Designing a minibinder against Actinocatenispora TsaB

The chemical problem at this site is a mixed surface. The target, the tRNA threonylcarbamoyltransferase subunit TsaB from Actinocatenispora, presents helices on which small and greasy side chains lie beside charged ones. A binder has to cover the nonpolar parts without burying a charge that has no partner. All structures and binding outcomes here were computed from models of the complex, and none was measured.

Target sequence: MLVLGVDTATAAVTAVFAEVTDDGVRELATEVTVAGQAHGERLAPAIETVLTATGHAPADLSAVVAGTGPGPFTGLRVGLVTATALGQTLAIPTYDVCTLDALGAVAGPGRVLVATDARRKEIYWASYLDGVRQTEPAVAKPAEVAAGLAVDRAVGDGAAKYAEVLGVPVADEPRYPVGTALVALAADRIRAGAPTETLVPRYLRRPDVTPAAAPKPVSTR

Starting binder: MRLFEVSKFRFGIDAVVKIFRDEDGSIYIKIMDKKNVPYVRVNPEDGTLEMNVPEDVDDEERELILTIFRLLKILLKEKRRRRR

Predicted structure:
Amino acid sequence: MLVLGVDTATAAVTAVFAEVTDDGVRELATEVTVAGQAHGERLAPAIETVLTATGHAPADLSAVVAGTGPGPFTGLRVGLVTATALGQTLAIPTYDVCTLDALGAVAGPGRVLVATDARRKEIYWASYLDGVRQTEPAVAKPAEVAAGLAVDRAVGDGAAKYAEVLGVPVADEPRYPVGTALVALAADRIRAGAPTETLVPRYLRRPDVTPAAAPKPVSTR
Amino acid sequence: MRLFEVSKFRFGIDAVVKIFRDEDGSIYIKIMDKKNVPYVRVNPEDGTLEMNVPEDVDDEERELILTIFRLLKILLKEKRRRRR
């Protein structure tokens, strides 16, 4: 089964084209662009690149997997809207994967903190044991996370950014969600032909809502 | 006419994006709940794109429309390639 995976919940725009077989996942092509912005401009070309690099077309896809965050609102919606539109247009299922799991599942054995940059001096985070998430995804300041931390090491761009505050070794990889991990986390649902899933964003921090300034009174008195 | 509905967004943004195919083969993307409904249309004859995105559409809605527009470009480019 040929599968597209996408994630735009971090500074990385990630597209992966993979084959799901009876017993594994084989990466066919991957495109990762780290820019921190312009997710909408970068995702569609990345998808085209991974499909055309192997001589395939969107019509060859059997499913789409999308990282649903946690992540910043504006970037996250790009991947989710794109995956939803592909699923609807091609009449194929879409599957939800937690963005942090695409780092944690491939971070190696032991106790690992996954931390991605949440802006505003915060991190999206969860802890993992042998690749299995132990805590619900959360957003907090690095110092608050460090105070209760019981892990051997950390991974992710948030961990790299706040390494001194976290006070544990930070591995070089994974820094961003791993495309084949996204697909692997959905592989059983893909093989089973599970019903399509509504892609619900994991908004852990509300967008800033600035009330419209009250109009200044017009000098018509 | 065949209608698809893209997910409703939360946190103060409540937009319903619909994708549908008209009887003439046109594909439309519309953001509902606006008096002047923003849309992108695909001309079925030559695959050109027609956009009605008013200047007063907020940045988030504009980015949503443009994201789907870029995706449609990929899907339509593929149809032309396959017909050769």

The 84-residue binder began with its helix and first strand against the target. Every mutation below is in the binder.

1. The first variant combined Val6→Gln, Lys77→Tyr and Arg81→Glu. Only Lys77, on the helix, had a steady contact, a salt bridge to target Glu48. Predicted binding was weaker than for the starting design, and the model could not place the binder reliably. Losing the bridge may have contributed, but the three mutations cannot be separated.

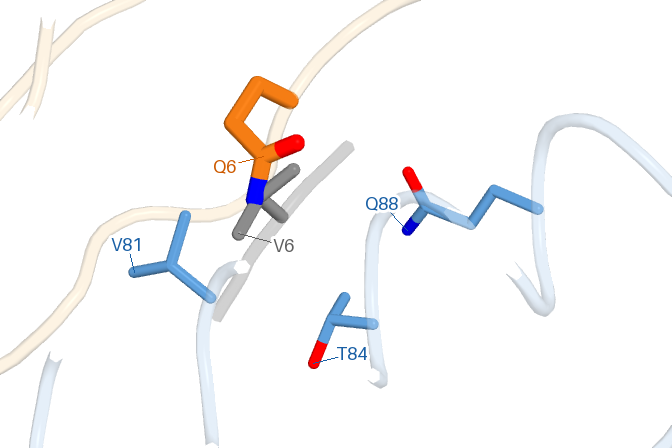
Val6→Gln near target Val81, Thr84 and Gln88, with the old side chain in gray, the new one in orange and target residues in blue. Here and below, any dashes link polar atoms that lie close in one sampled model; the text follows the consensus of the predictions, so the two can differ.

2. Ile68→Glu changed a helix residue that lay against target Val81. This was expected to reduce affinity, and no dependable pose emerged. A carboxylate facing valine would probably give up water with nothing to bond to in return.

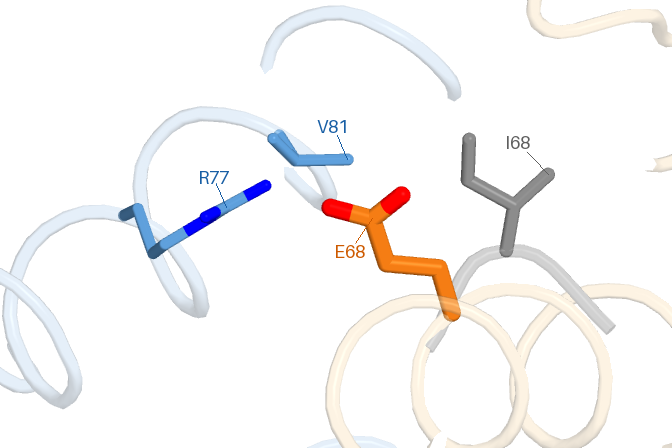
Ile68→Glu, laid onto the earlier design's pose, with target Arg77 and Val81.

3. Next came Phe4→Leu, Glu60→Gln, Ile68→Lys and Glu78→Asp. Phe4 had no regular partner, Glu60 touched target Phe73 and held target Arg77 through a salt bridge and a backbone hydrogen bond, and Ile68 and Glu78 met target Val81 and Ala57, respectively. The variant was less likely to bind, by the model, and its placement was uncertain. Another charge at position 68 is a plausible cause, though not an isolated one.

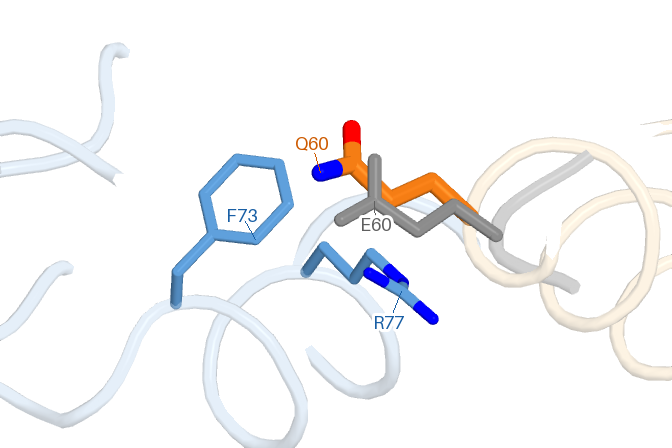
Glu60→Gln with target Phe73 and Arg77.

4. Val6→Phe enlarged a first-strand residue that had no lasting target contact. Predicted binding was essentially unchanged, so the starting design stayed. The pose moved and the ring only grazed target Gln88, apparently too little contact to matter.

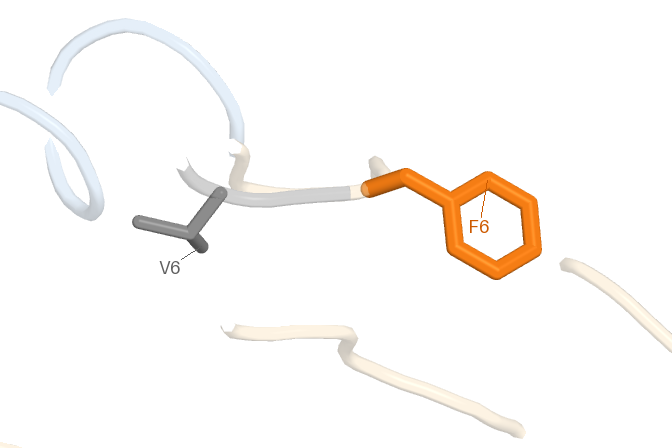
Val6→Phe, with the old binder laid onto the new pose and no target residue near enough to draw.

5. This variant carried Ile13→Thr, Ile68→Ala, Arg70→Ala and Glu78→Asp. Loop residue Ile13 had no steady partner, while Ile68 covered target Val81 and Glu78 touched target Ala57. Arg70 lay against target Gly40 and Glu41 and hydrogen-bonded to the glycine's backbone. The set was predicted to diminish binding, and no trustworthy pose was found. Two alanines may have stripped too much from the helix face.

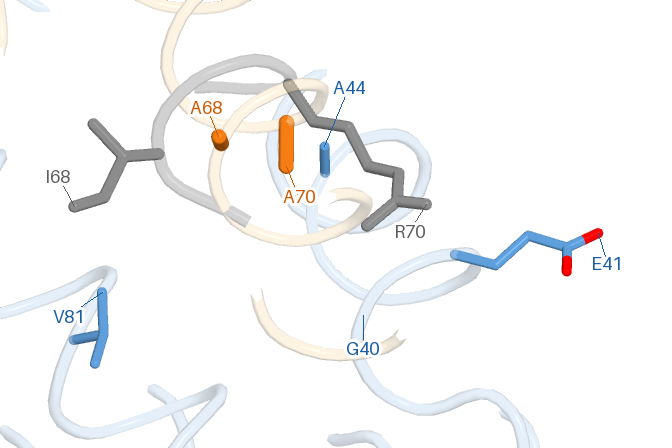
Arg70→Ala and Ile68→Ala with target Gly40, Glu41, Ala44 and Val81.

6. Phe11→Leu, Ser26→Asn and Ile74→Phe came together. Phe11 rested on target Tyr203, Ile74 on target Ala44 and Glu48, and Ser26 had no consistent contact. Expected affinity stayed about level, and the variant was not kept. In a shifted pose, Leu11 met target Val81, Asn26 remained free, and Phe74 reached target Glu48, Leu51, Thr52 and Pro58. Gains and losses may have cancelled.

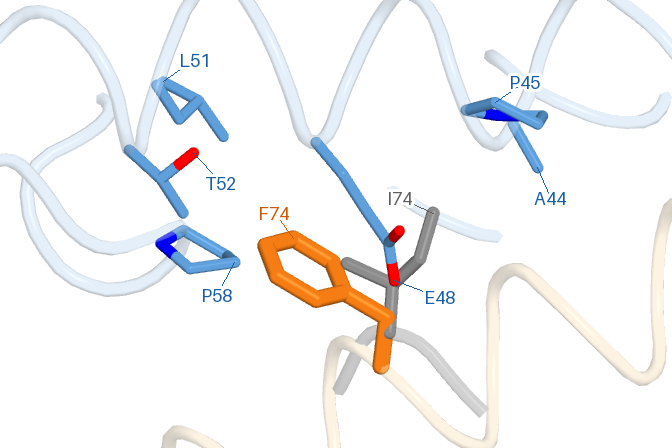
Ile74→Phe with target Ala44, Pro45, Glu48, Leu51, Thr52 and Pro58.

7. The mutations here were Phe9→Trp, Ile19→Val and Glu63→Thr. Phe9, on the first strand, sat on target Val81. Ile19, on the second, brushed target Ala85 and Thr89, and helix residue Glu63 brushed target Gly40. Predicted binding was far stronger, making this the best design so far. The binder resettled with Trp9 on target Pro201, Val19 on target Thr84, and Thr63 lightly touching target Gly40 and Glu41. Binder Arg21 and Ile27 engaged target Gln88, although binder Leu64 left target Val81. A broad indole suits a proline ring, and removing an acid near target Glu41 may have eased repulsion, but the credit belongs to all three mutations together.

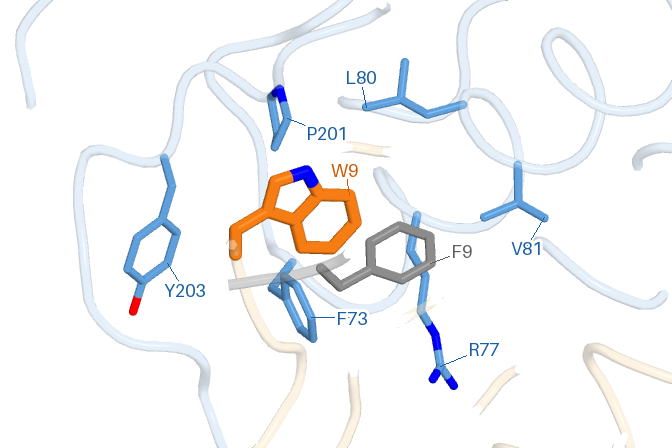
Phe9→Trp with target Phe73, Arg77, Leu80, Val81, Pro201 and Tyr203.

8. Phe11→Tyr added a hydroxyl to a ring that now lay against target Phe73 and Arg77. The variant was expected to be a weaker binder than the best design so far. The pose changed, Tyr11 only skimmed target Val209, and binder Trp9 moved from target Pro201 to Arg206. The hydroxyl may have fitted poorly where the plain ring had sat, displacing the strand.

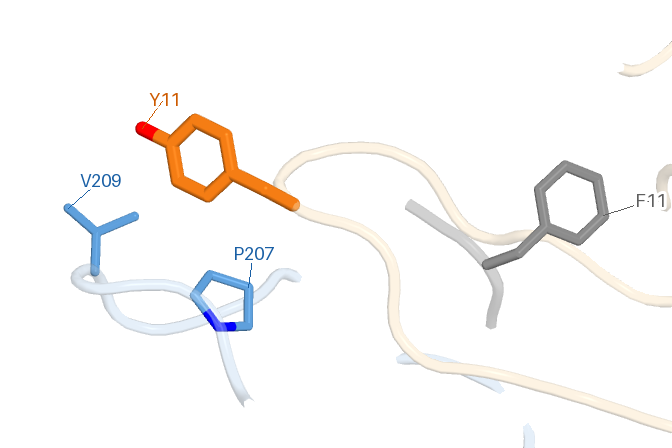
Phe11→Tyr with target Pro207 and Val209, the old binder laid onto the new pose.

9. Arg10→Lys, Phe11→Tyr and Val42→Ile were made together. Arg10 lightly touched target Phe73 and Pro207, Phe11 met target Phe73 and Arg77, and Val42, on the fourth strand, met target Thr89. Predicted binding was weaker. Lys10 grazed target Tyr203, Tyr11 lay on target Arg206, and Ile42 kept the threonine contact, but binder Arg21 and Ile27 let go of target Gln88. As in variant 8, the pose shifted, which makes the tyrosine a likely contributor.

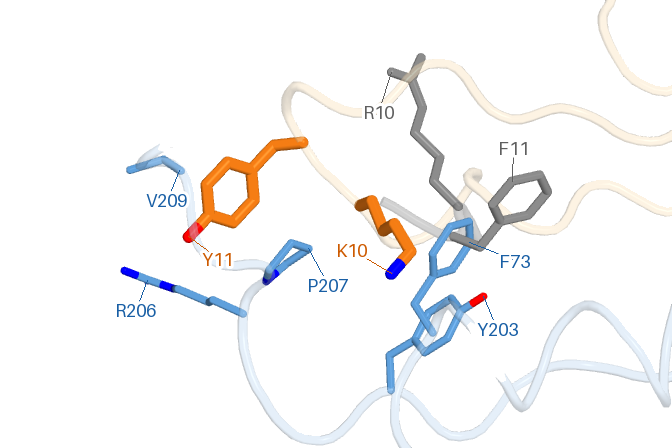
Phe11→Tyr and Arg10→Lys with target Phe73, Tyr203, Arg206, Pro207 and Val209, the old binder laid onto the new pose.

10. Arg21→His, Ile68→Val and Glu78→Arg altered three contacting residues. Arg21 hydrogen-bonded to the side chain and backbone of target Gln88, Ile68 covered target Val81, and Glu78 lay on target Pro58. The combination was expected to reduce affinity sharply, and the model settled on no reliable pose. Histidine may be too short for arginine's bonds, and valine offers less surface, but any of the three could be responsible.

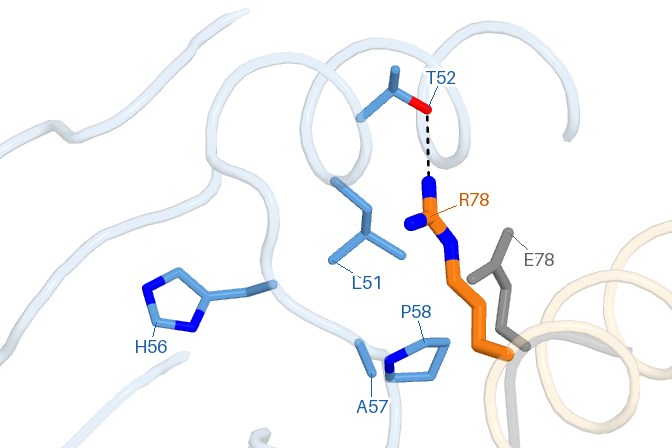
Glu78→Arg with target Leu51, Thr52, His56, Ala57 and Pro58.

11. Ile74→Phe was tried alone, replacing a residue whose one partner was now target Glu48. It was predicted to boost binding greatly and became the best design so far. The ring kept that contact and added target Leu51, Thr52 and Pro58, probably covering a patch that isoleucine could not span. A few contacts elsewhere lapsed, including binder Phe11 with target Phe73. The ring had reached the same residues in variant 6, so its benefit presumably depended on the rest of the sequence.

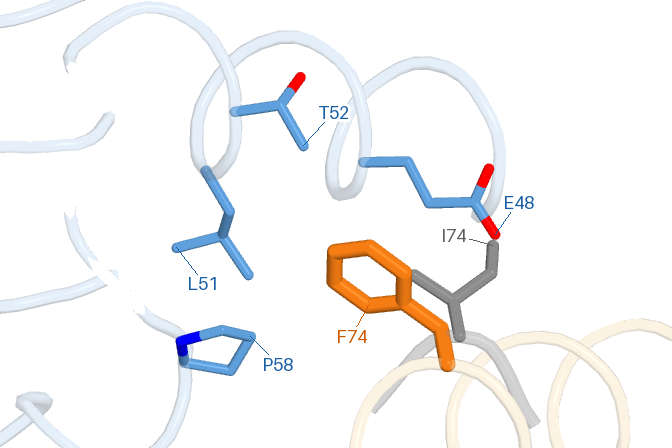
Ile74→Phe with target Glu48, Leu51, Thr52 and Pro58.

12. This variant combined Met1→Ser, Phe4→Arg, Phe11→Leu and Leu71→Ala. At this stage the first three had no steady contacts, while helix residue Leu71 sat against target Ala44 and Ile47. By the model, it was less likely to bind. Leu11 picked up target Phe73, Arg77 and Val81, but Ala71 only brushed the surface, and binder Val19 lost target Thr84. Thinner packing may have mattered, though the contacts do not single out a cause.

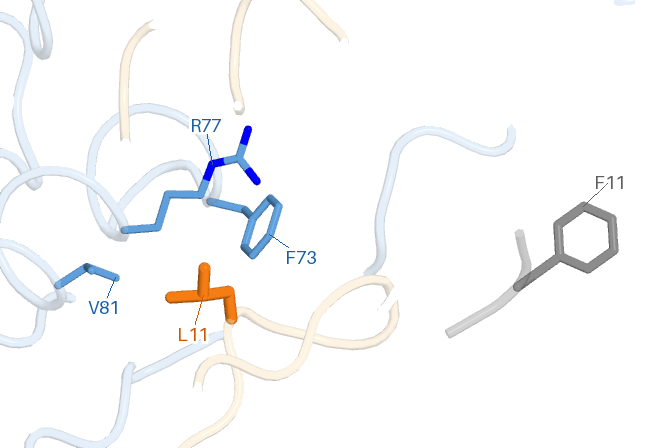
Phe11→Leu with target Phe73, Arg77 and Val81, the old binder laid onto the new pose.

13. Leu3→Phe, Lys8→Phe and Arg10→Met changed strand residues without regular partners, while Leu75→Ala shortened one touching target Pro58, Leu86 and Leu90. Predicted binding hardly moved, and the variant was set aside. In an altered pose, Phe3 stayed free, Phe8 met target Leu80, Val81 and Pro201, and Met10 met target Phe73 and Arg77. Ala75 retained only the proline, so new strand packing may have offset a loss on the helix.

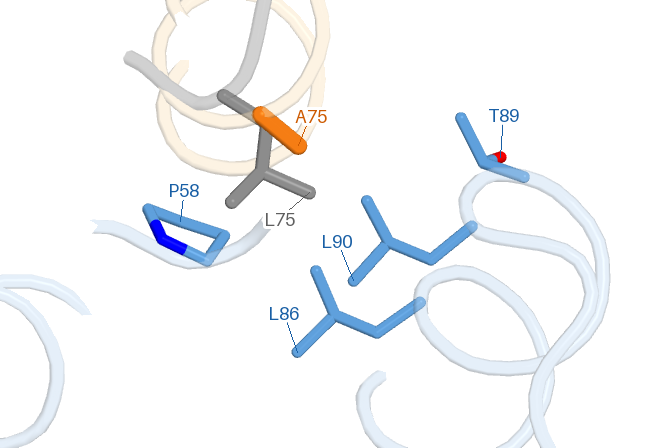
Leu75→Ala with target Pro58, Leu86, Thr89 and Leu90.

14. Met1→Ser, Ile13→Glu, Glu60→Leu and Lys79→Leu came next. Only Glu60 had steady contacts, touching target Thr74 and forming a salt bridge with target Arg77. The set was expected to enhance affinity and became the best design so far. Leu60 kept the threonine contact without the bridge, Leu79 gained target Ala59, and Ser1 and Glu13 made no lasting contacts. Nonpolar packing at both ends of the helix may have outweighed the lost ion pair, although neither leucine was tested alone.

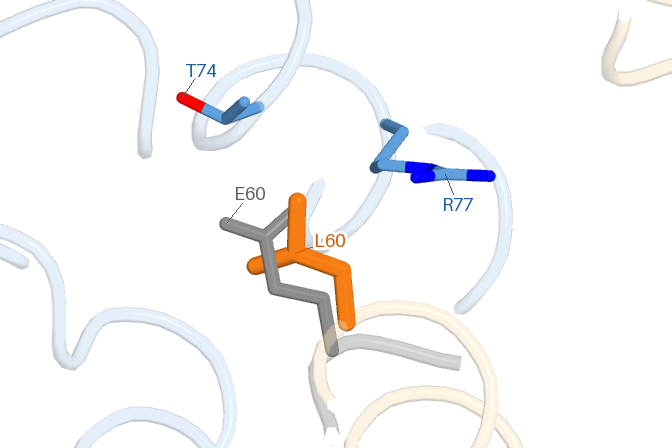
Glu60→Leu with target Thr74 and Arg77.

15. Val40→Ile, Thr67→Ser and Leu71→Ala were combined. Val40 had no regular partner, Thr67 hydrogen-bonded to the backbone of target Gly40, and Leu71 met target Ala44 and Ile47. Expected affinity was about the same, so the variant was not adopted. Ile40 stayed free, Ser67 preserved the hydrogen bond, and Ala71 made only glancing contacts. Binder Leu64 and Leu75 lost some packing, perhaps balanced by gains such as a salt bridge from binder Glu61 to target Arg77. Alanine at 71 was thus tolerated in this company.

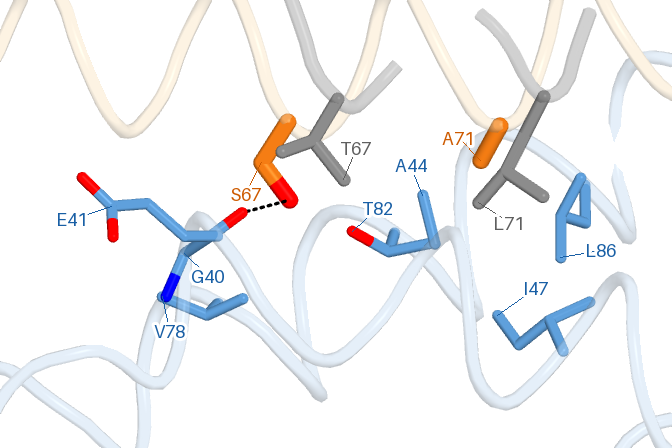
Thr67→Ser and Leu71→Ala with target Gly40, Glu41, Ala44, Ile47, Val78, Thr82 and Leu86.

The best design overall was variant 14, which also carried the mutations of variants 7 and 11. It had a confidently modelled interface and far stronger predicted binding than the start.

Final binder: SRLFEVSKWRFGEDAVVKVFRDEDGSIYIKIMDKKNVPYVRVNPEDGTLEMNVPEDVDDLERTLILTIFRLLKFLLKELRRRRR

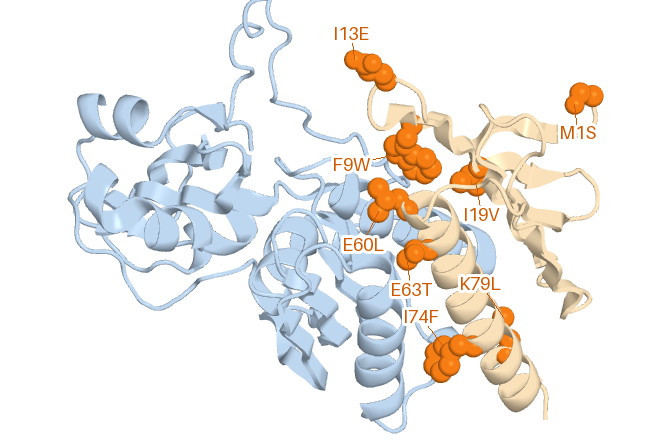
The final complex, with the target in pale blue, the binder in pale orange and side chains that differ from the start as orange spheres.

For this target, the predictions favor broad nonpolar coverage from both helix and sheet. The clearest single gain was phenylalanine at binder position 74, over target Leu51, Thr52 and Pro58. Ile68 covered target Val81, joined in the final model by binder Trp9, Phe11, Val17 and Leu64, with the tryptophan also reaching target Thr84 and Pro201. Trp9, Val19 and Thr63 were favored as a group, as was the set containing Leu60 and Leu79. Leucines at 71 and 75 added packing, though each could be shortened in one combination with little predicted cost.

The modelled polar contacts worth retaining are binder Arg21 to target Gln88, a hydroxyl at binder position 67 to the backbone of target Gly40, and salt bridges from binder Arg70 and Arg82 to target Glu48 and Asp60, though none was tested alone. The predictions argue against tyrosine at binder position 11 and a charge at 68, and every variant that replaced Ile68, even with a smaller nonpolar residue, lacked a reliable pose.